# Fitting a helical minibinder to the strands of TraO

A surface of β-strands covered in nonpolar side chains offers a binder plenty to bury, but few charges or hydrogen bonds to hold it in register. That was the problem posed by this site on TraO, a conjugal transfer protein from Aquimarina, where aromatic and branched aliphatic residues sat among glycines.

The target sequence, possibly one domain of the protein: MKKQHITLLIMLLVFCTVKSQYSNGVSGLIGYSKNGYSAMGNFHYYPDKNIGKYFEIGGYASFLKEKKTEYRIPIKIYTLNVGYFIKIPFISNNRNKSGLFSIGIGGVVGDESIDNSEIQLFDRESIVTRDGIIYGGYGAIEADVRINDHFSAIGRYTHFYHINSEIGENKFMIGLGLAFKF

The starting binder, 74 residues long: DLAMVQMQIKMLKMIKKIFKKMLKIAKKMKKKLPPGGKSLASIMIEMIKFMIKAVKEMLKERKELEKELKKASN

All structures and binding effects here were computed, and none was measured. The binder laid two helices and their connecting loop across the strands. Each mutant of the binder was compared with the parent sequence, meaning the best design up to that point.

## The two helices and their connecting loop

The first mutant was F19->M/R62->K. In helix 1, F19 lay against target F43 and I57, while R62 in helix 2 only grazed target N24 and F182. The pair was computed to be strongly favorable and became the parent sequence. M19 kept both partners, and K62 made no lasting contact. Binder I15, M22 and M47 picked up target V26, G58 and G83, respectively, though M51 lost target Y45. A flexible methionine may have let the helices settle closer, but neither mutation was tested alone.

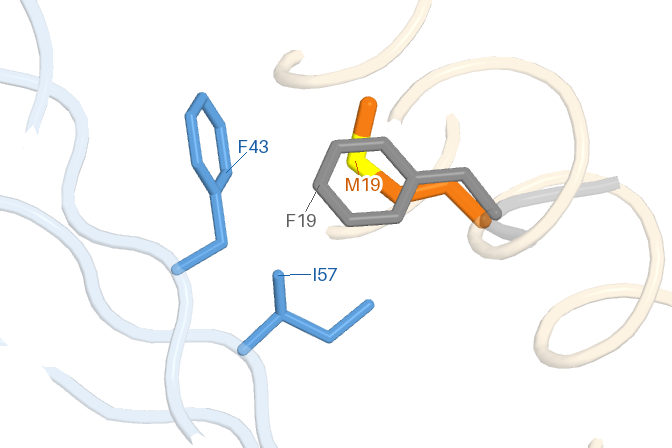
F19->M beside target F43 and I57, with the old side chain gray, the new one orange and target residues blue. Throughout, dashed lines are the polar contacts of just the one model drawn; only those that persist from model to model count as bonds in the text.

L12->I/L33->Y altered a helix 1 leucine touching target F182 and a loop leucine resting on target I133 and Y135. Predicted binding was sharply reduced, and the complex could not be modelled reliably. Isoleucine suits a helix less well than leucine, and tyrosine might have crowded the loop, so either could have contributed.

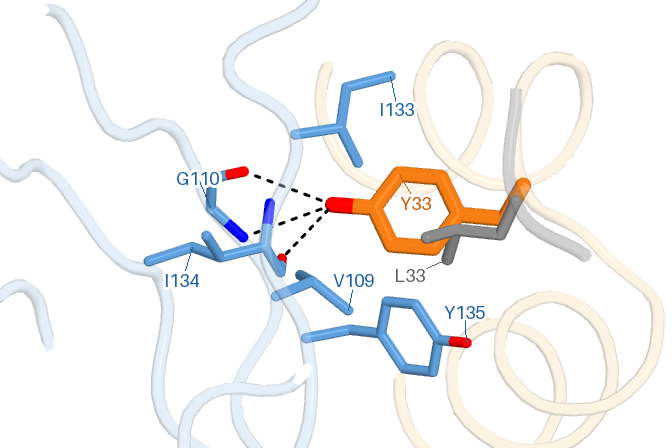
L33->Y near target V109, I133 and Y135.

L33->P/M44->L changed the same loop residue along with a helix 2 methionine that spanned target V82 and G107 through V109. This was a much poorer predicted binder, with no dependable placement on the target. Proline restricts the backbone, and leucine has less reach than methionine, which could matter over a glycine.

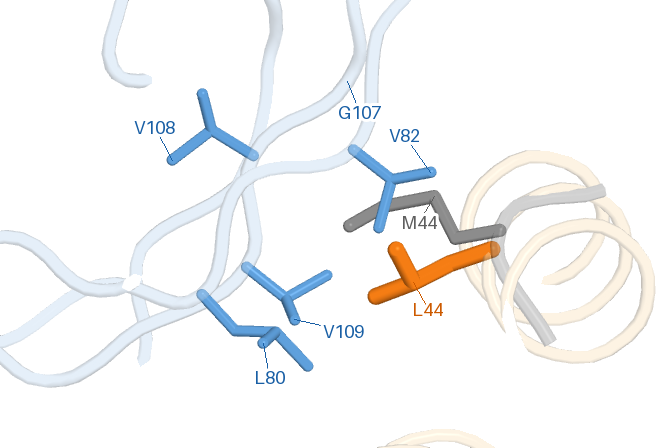
M44->L, laid onto the parent's pose, with target V82 and G107 through V109.

In M11->I/M51->Q, the helix 1 methionine had contacted target F180 and F182, and the helix 2 methionine target F43, F55, E56 and I57. The combination was predicted to be harmful. I11 retained both phenylalanines, whereas Q51 kept only target I57. A polar amide in this oily patch may have been costly, although a subtler misfit of I11 was also possible.

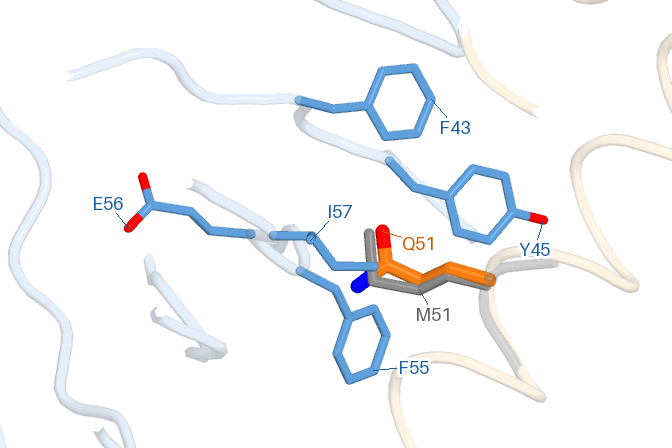
M51->Q among target F43, Y45, F55 and I57.

## The contact face of helix 2

Binder M47 covered target F55, V82 and G83, and binder V55 touched target F43. Mutating them together as M47->K/V55->L was computed to be very unfavorable, and no convincing binding mode emerged. Burying a lysine charge among nonpolar groups was a likely penalty, though the larger leucine could have added to it.

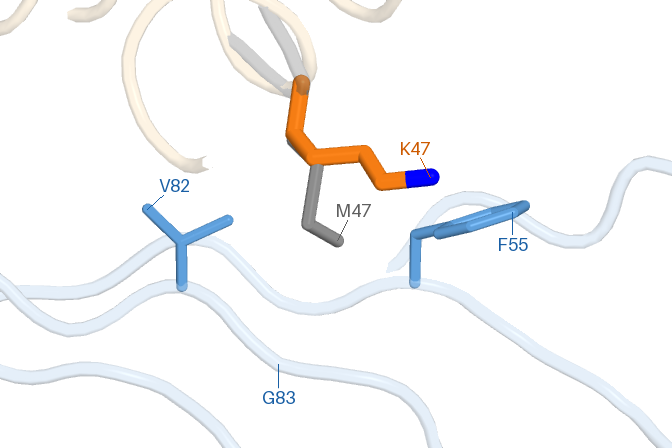
M47->K, laid onto the parent's pose, with target F55, V82 and G83.

L33->K/A54->L replaced the loop's contact with target I133 and Y135 and a small helix 2 residue facing target Y45. Predicted binding fell steeply, leaving the binder's position uncertain. Lysine would be a poor substitute for leucine's compact hydrocarbon, and there may have been too little room for a leucine against the tyrosine.

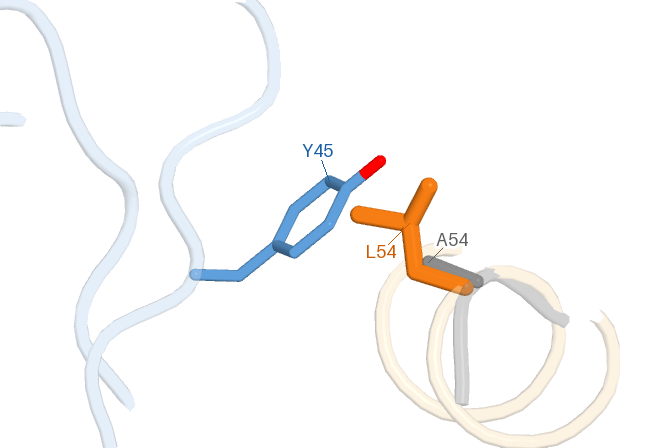
A54->L, laid onto the parent's pose, facing target Y45.

Next came L40->D/I48->K. Binder L40 sat on target Y135 and G136, and binder I48 on target I57 and V82. The mutant was a far poorer predicted binder and yielded no trustworthy complex. Both new charges would have to shed water against patches with no countercharge, a plausible cost at either position.

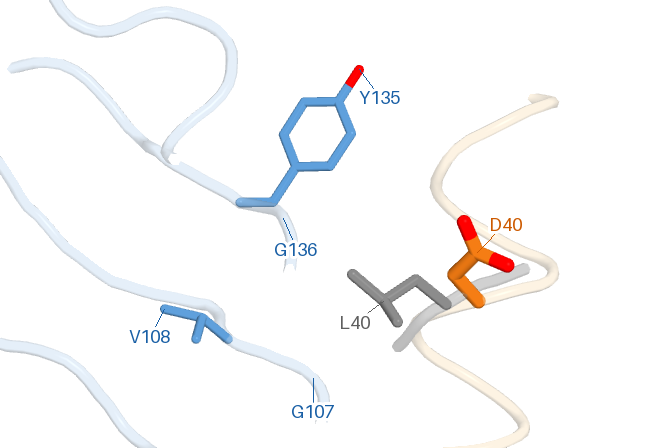
L40->D, laid onto the parent's pose, near target Y135 and G136.

## The edges of the site

K32->R/A54->G involved the end of helix 1, where K32 leaned on target I133, and the alanine facing target Y45. It was predicted to be helpful, and both mutations entered the parent sequence. R32 still lay on target I133. G54 scarcely reached target Y45, but binder M51 regained that ring and F50 added target P47. Removing the methyl group may have allowed a closer approach, while arginine may have suited a rim bearing aspartates.

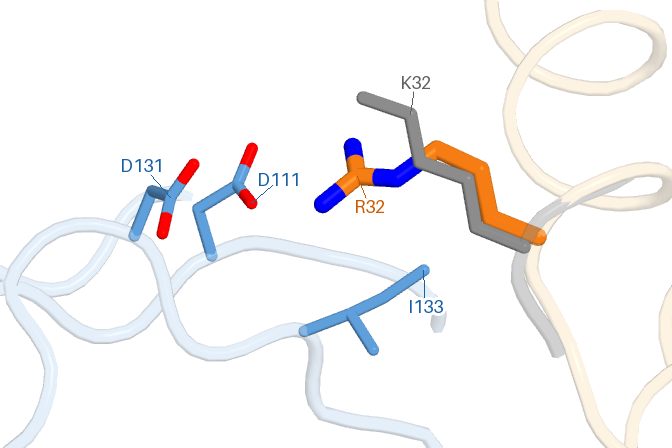
K32->R near target D111, D131 and I133.

M29->G/F50->L removed a helix 1 methionine lying across target V109, G110 and I133, and a helix 2 ring touching target Y45, P47 and F55. The result was computed to be highly unfavorable, without a well-defined pose. Glycine would leave a gap and loosen the helix, making position 29 a reasonable but unproven suspect.

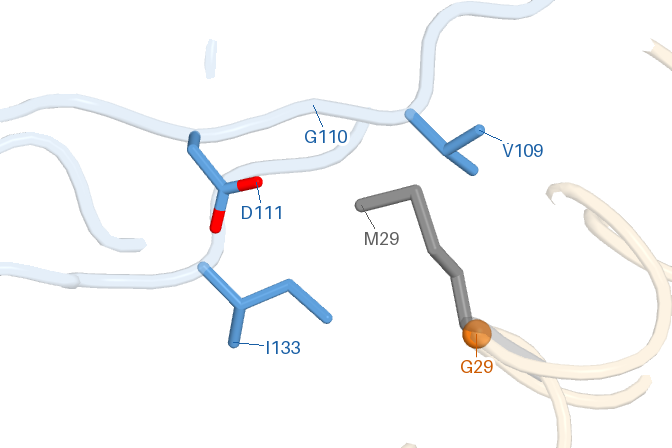
M29->G, laid onto the parent's pose, over target V109, G110 and I133.

With M19->L/M58->Q, the affected contacts were those of M19 with target F43 and I57, and of helix 2's M58 with target N24, Y45 and F182. Predicted binding was essentially unchanged, and the parent sequence stayed. L19 kept both partners and Q58 hydrogen-bonded to target N24, while binder M4 lost target H150 and M51 lost target F43. The new bond may merely have offset lost packing.

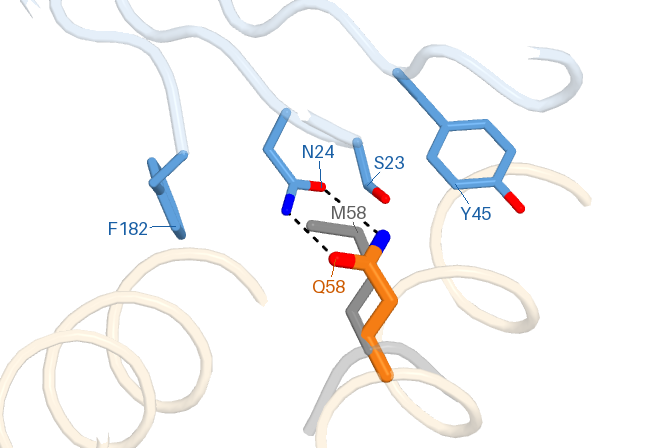
M58->Q near target N24, Y45 and F182.

P34->F/M58->L paired another mutation of that methionine with replacement of the loop proline, which rested on target Y135. This was predicted to be severely harmful, and the binder could not be placed with confidence. Since position 58 had just accepted glutamine, suspicion fell more on losing the proline, which probably shaped the turn.

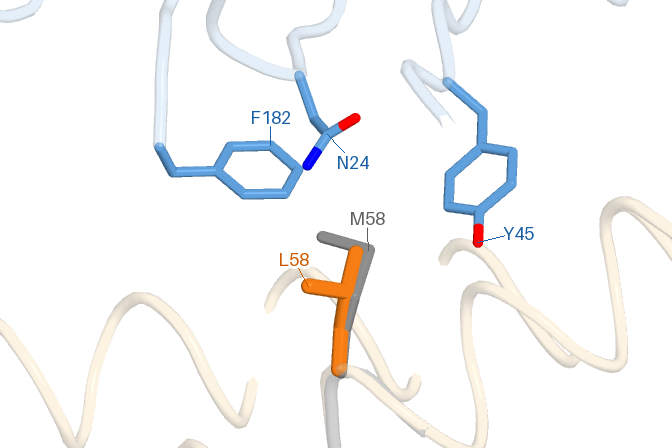
M58->L, laid onto the parent's pose, near target N24, Y45 and F182.

## The middle of the strands

M29->V/I48->Y targeted the residue bridging target V109, G110 and I133, and the one set against target I57 and V82. Predicted binding was greatly reduced, with no reliable model of the interface. Valine may have been too short and tyrosine too bulky. Each position had now featured in two large losses, always alongside another mutation.

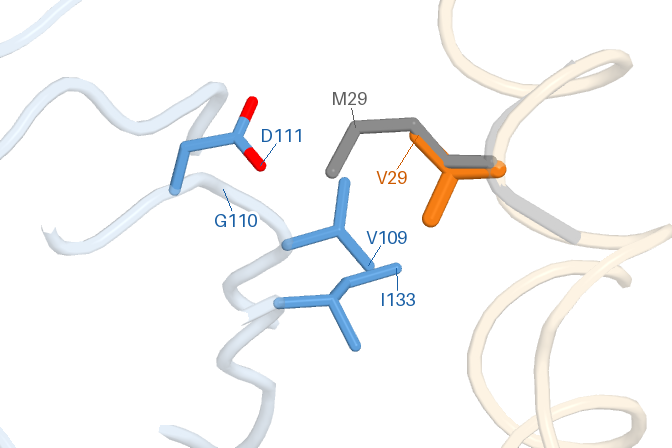
M29->V, laid onto the parent's pose, over target V109, G110 and I133.

In helix 2, M51 now touched target F43, Y45, F55, E56 and I57, while binder E57 just brushed target Y45. M51->A/E57->T was predicted to be harmless but no improvement, and was not retained. A51 touched only target I57, and T57 had no persistent partner. Binder M58 lost target Y45, while M4, L40 and M44 gained target F180, G107 and N81, respectively, perhaps in compensation. The earlier loss with Q51 therefore probably reflected polarity or the accompanying I11 more than missing contacts.

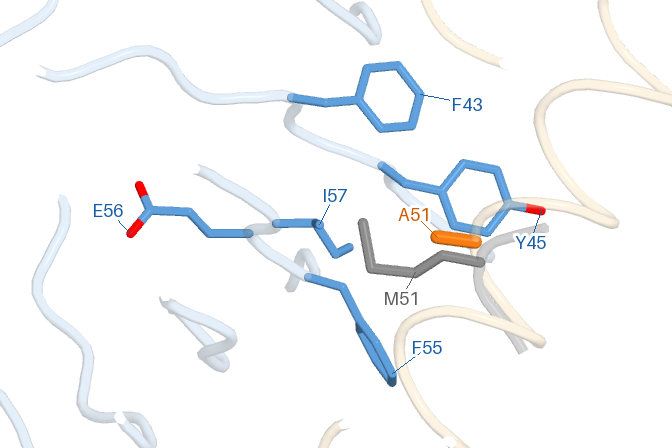
M51->A among target F43, Y45, F55 and I57.

## Helix 1 and the loop region

M22->K/R32->I changed two helix 1 residues, the first lying on target I57, G58 and L80 and the second on target I133. It was computed to be strongly unfavorable. K22 kept target I57 and L80 but lost G58, and I32 still met target I133. Binder L33 lost that isoleucine, while M44 gained target L80. A charge between aliphatic side chains seemed the likeliest cost, though losing the arginine may also have mattered.

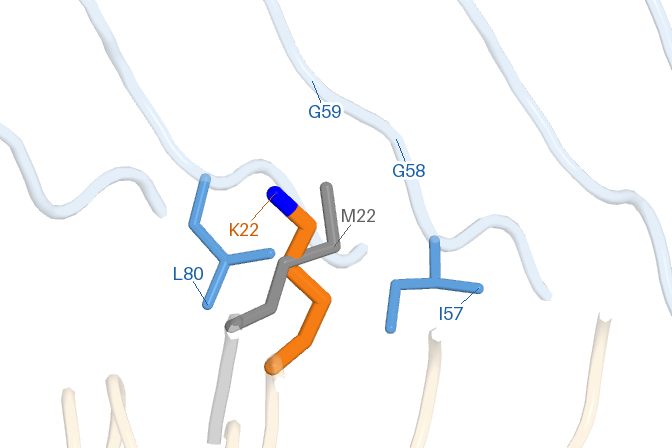
M22->K beside target I57, G58 and L80.

Q8->S/L12->Y altered residues one turn apart in helix 1, both touching target F182. This was a better predicted binder and became the parent sequence. S8 kept its contact, while Y12 met target F182, F43 and N24 and hydrogen-bonded to the asparagine. Binder M11 gained target V26, and M58 withdrew from target N24 and Y45. Tyrosine plausibly suited this boundary by offering a ring to the phenylalanines and a polar group to the amide, although serine's share was not isolated.

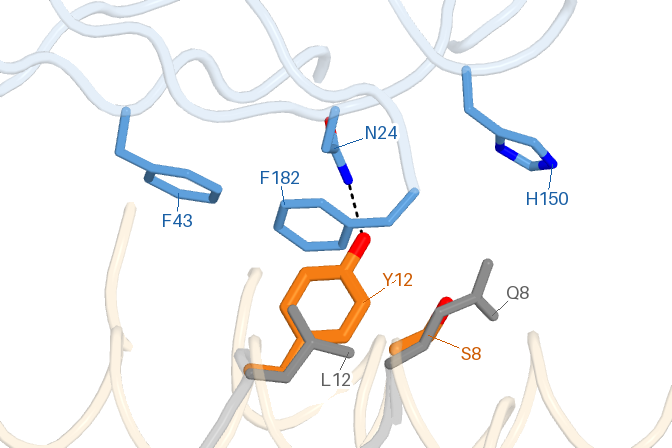
Q8->S and L12->Y near target N24, F43 and F182.

L40->I/F50->E revisited the leucine on target Y135 and G136 and the ring on target Y45, P47 and F55. Predicted binding stayed about the same, so the parent sequence was kept. I40 held only target G136, E50 made no stable contact, and binder M44 added target L80. Glutamate could presumably face solvent here. The ring thus looked dispensable, strengthening the case against G29 in the earlier mutant.

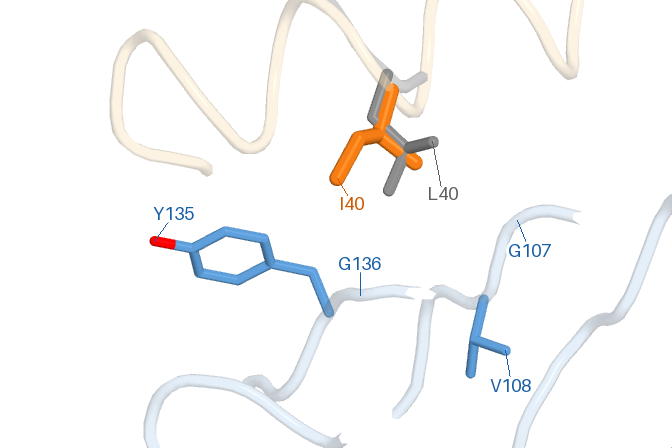
L40->I near target Y135 and G136.

P34->F/G37->I replaced the proline on target Y135 and a glycine at the start of helix 2 that only skimmed the same ring. The pair was predicted to be very harmful. I37 contacted target Y135, but F34 found no steady partner. Binder M29 and L33 lost target I133, and L40 lost target Y135. Replacing both proline and glycine probably reshaped the turn and displaced its neighbors.

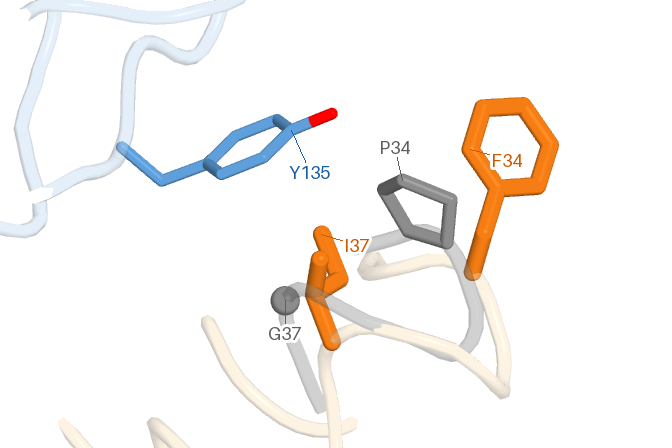
P34->F and G37->I around target Y135.

I15->F/M47->F put rings where an isoleucine had touched target V26, F43 and F182, and a methionine target F55, V82 and G83. The mutant was a much poorer predicted binder. F15 kept only target F43, F47 lost target G83, and binder M7 and M11 lost target F180 and V26, respectively. The rigid rings may have propped the helices away from the strands.

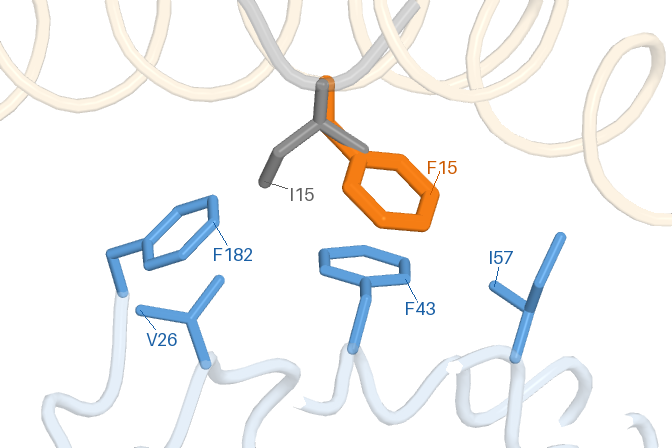
I15->F among target V26, F43 and F182.

## The complete interface

The best design carried Q8->S/L12->Y/F19->M/K32->R/A54->G/R62->K and was a far better predicted binder than the starting design.

Its sequence: DLAMVQMSIKMYKMIKKIMKKMLKIAKKMKKRLPPGGKSLASIMIEMIKFMIKGVKEMLKEKKELEKELKKASN

Its interface was modelled with confidence and included a salt bridge between binder R32 and target D111.

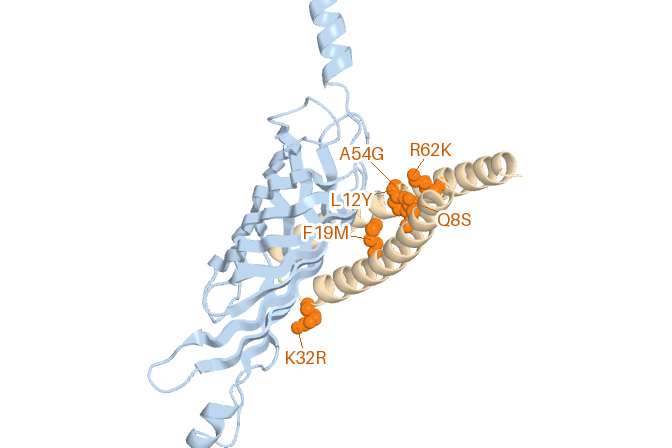
The final complex, with the target pale blue, the binder pale orange and side chains that differ from the start as orange spheres.

The predictions favored a mostly aliphatic binder face, though paired mutations left individual assignments tentative. In helix 1, that meant M11 and I15 against target V26 and F182, methionine or leucine at 19 against target F43 and I57, and long, uncharged M22 and M29 over target G58 and G110. In helix 2, it meant an aliphatic residue at 40, with M44, M47 and I48 around target V82. Binder L33, P34 and G37 were best preserved beside target I133 and Y135, and position 54 kept small against target Y45.

Polar groups were favored at the margins, with Y12 meeting target N24 and R32 meeting target D111, while binder positions 50, 51 and 58 allowed some latitude. The predictions argued against charges at binder positions 22, 40, 47 and 48, against added rings at 15, 47 and 48, and against disturbing the turn between the helices.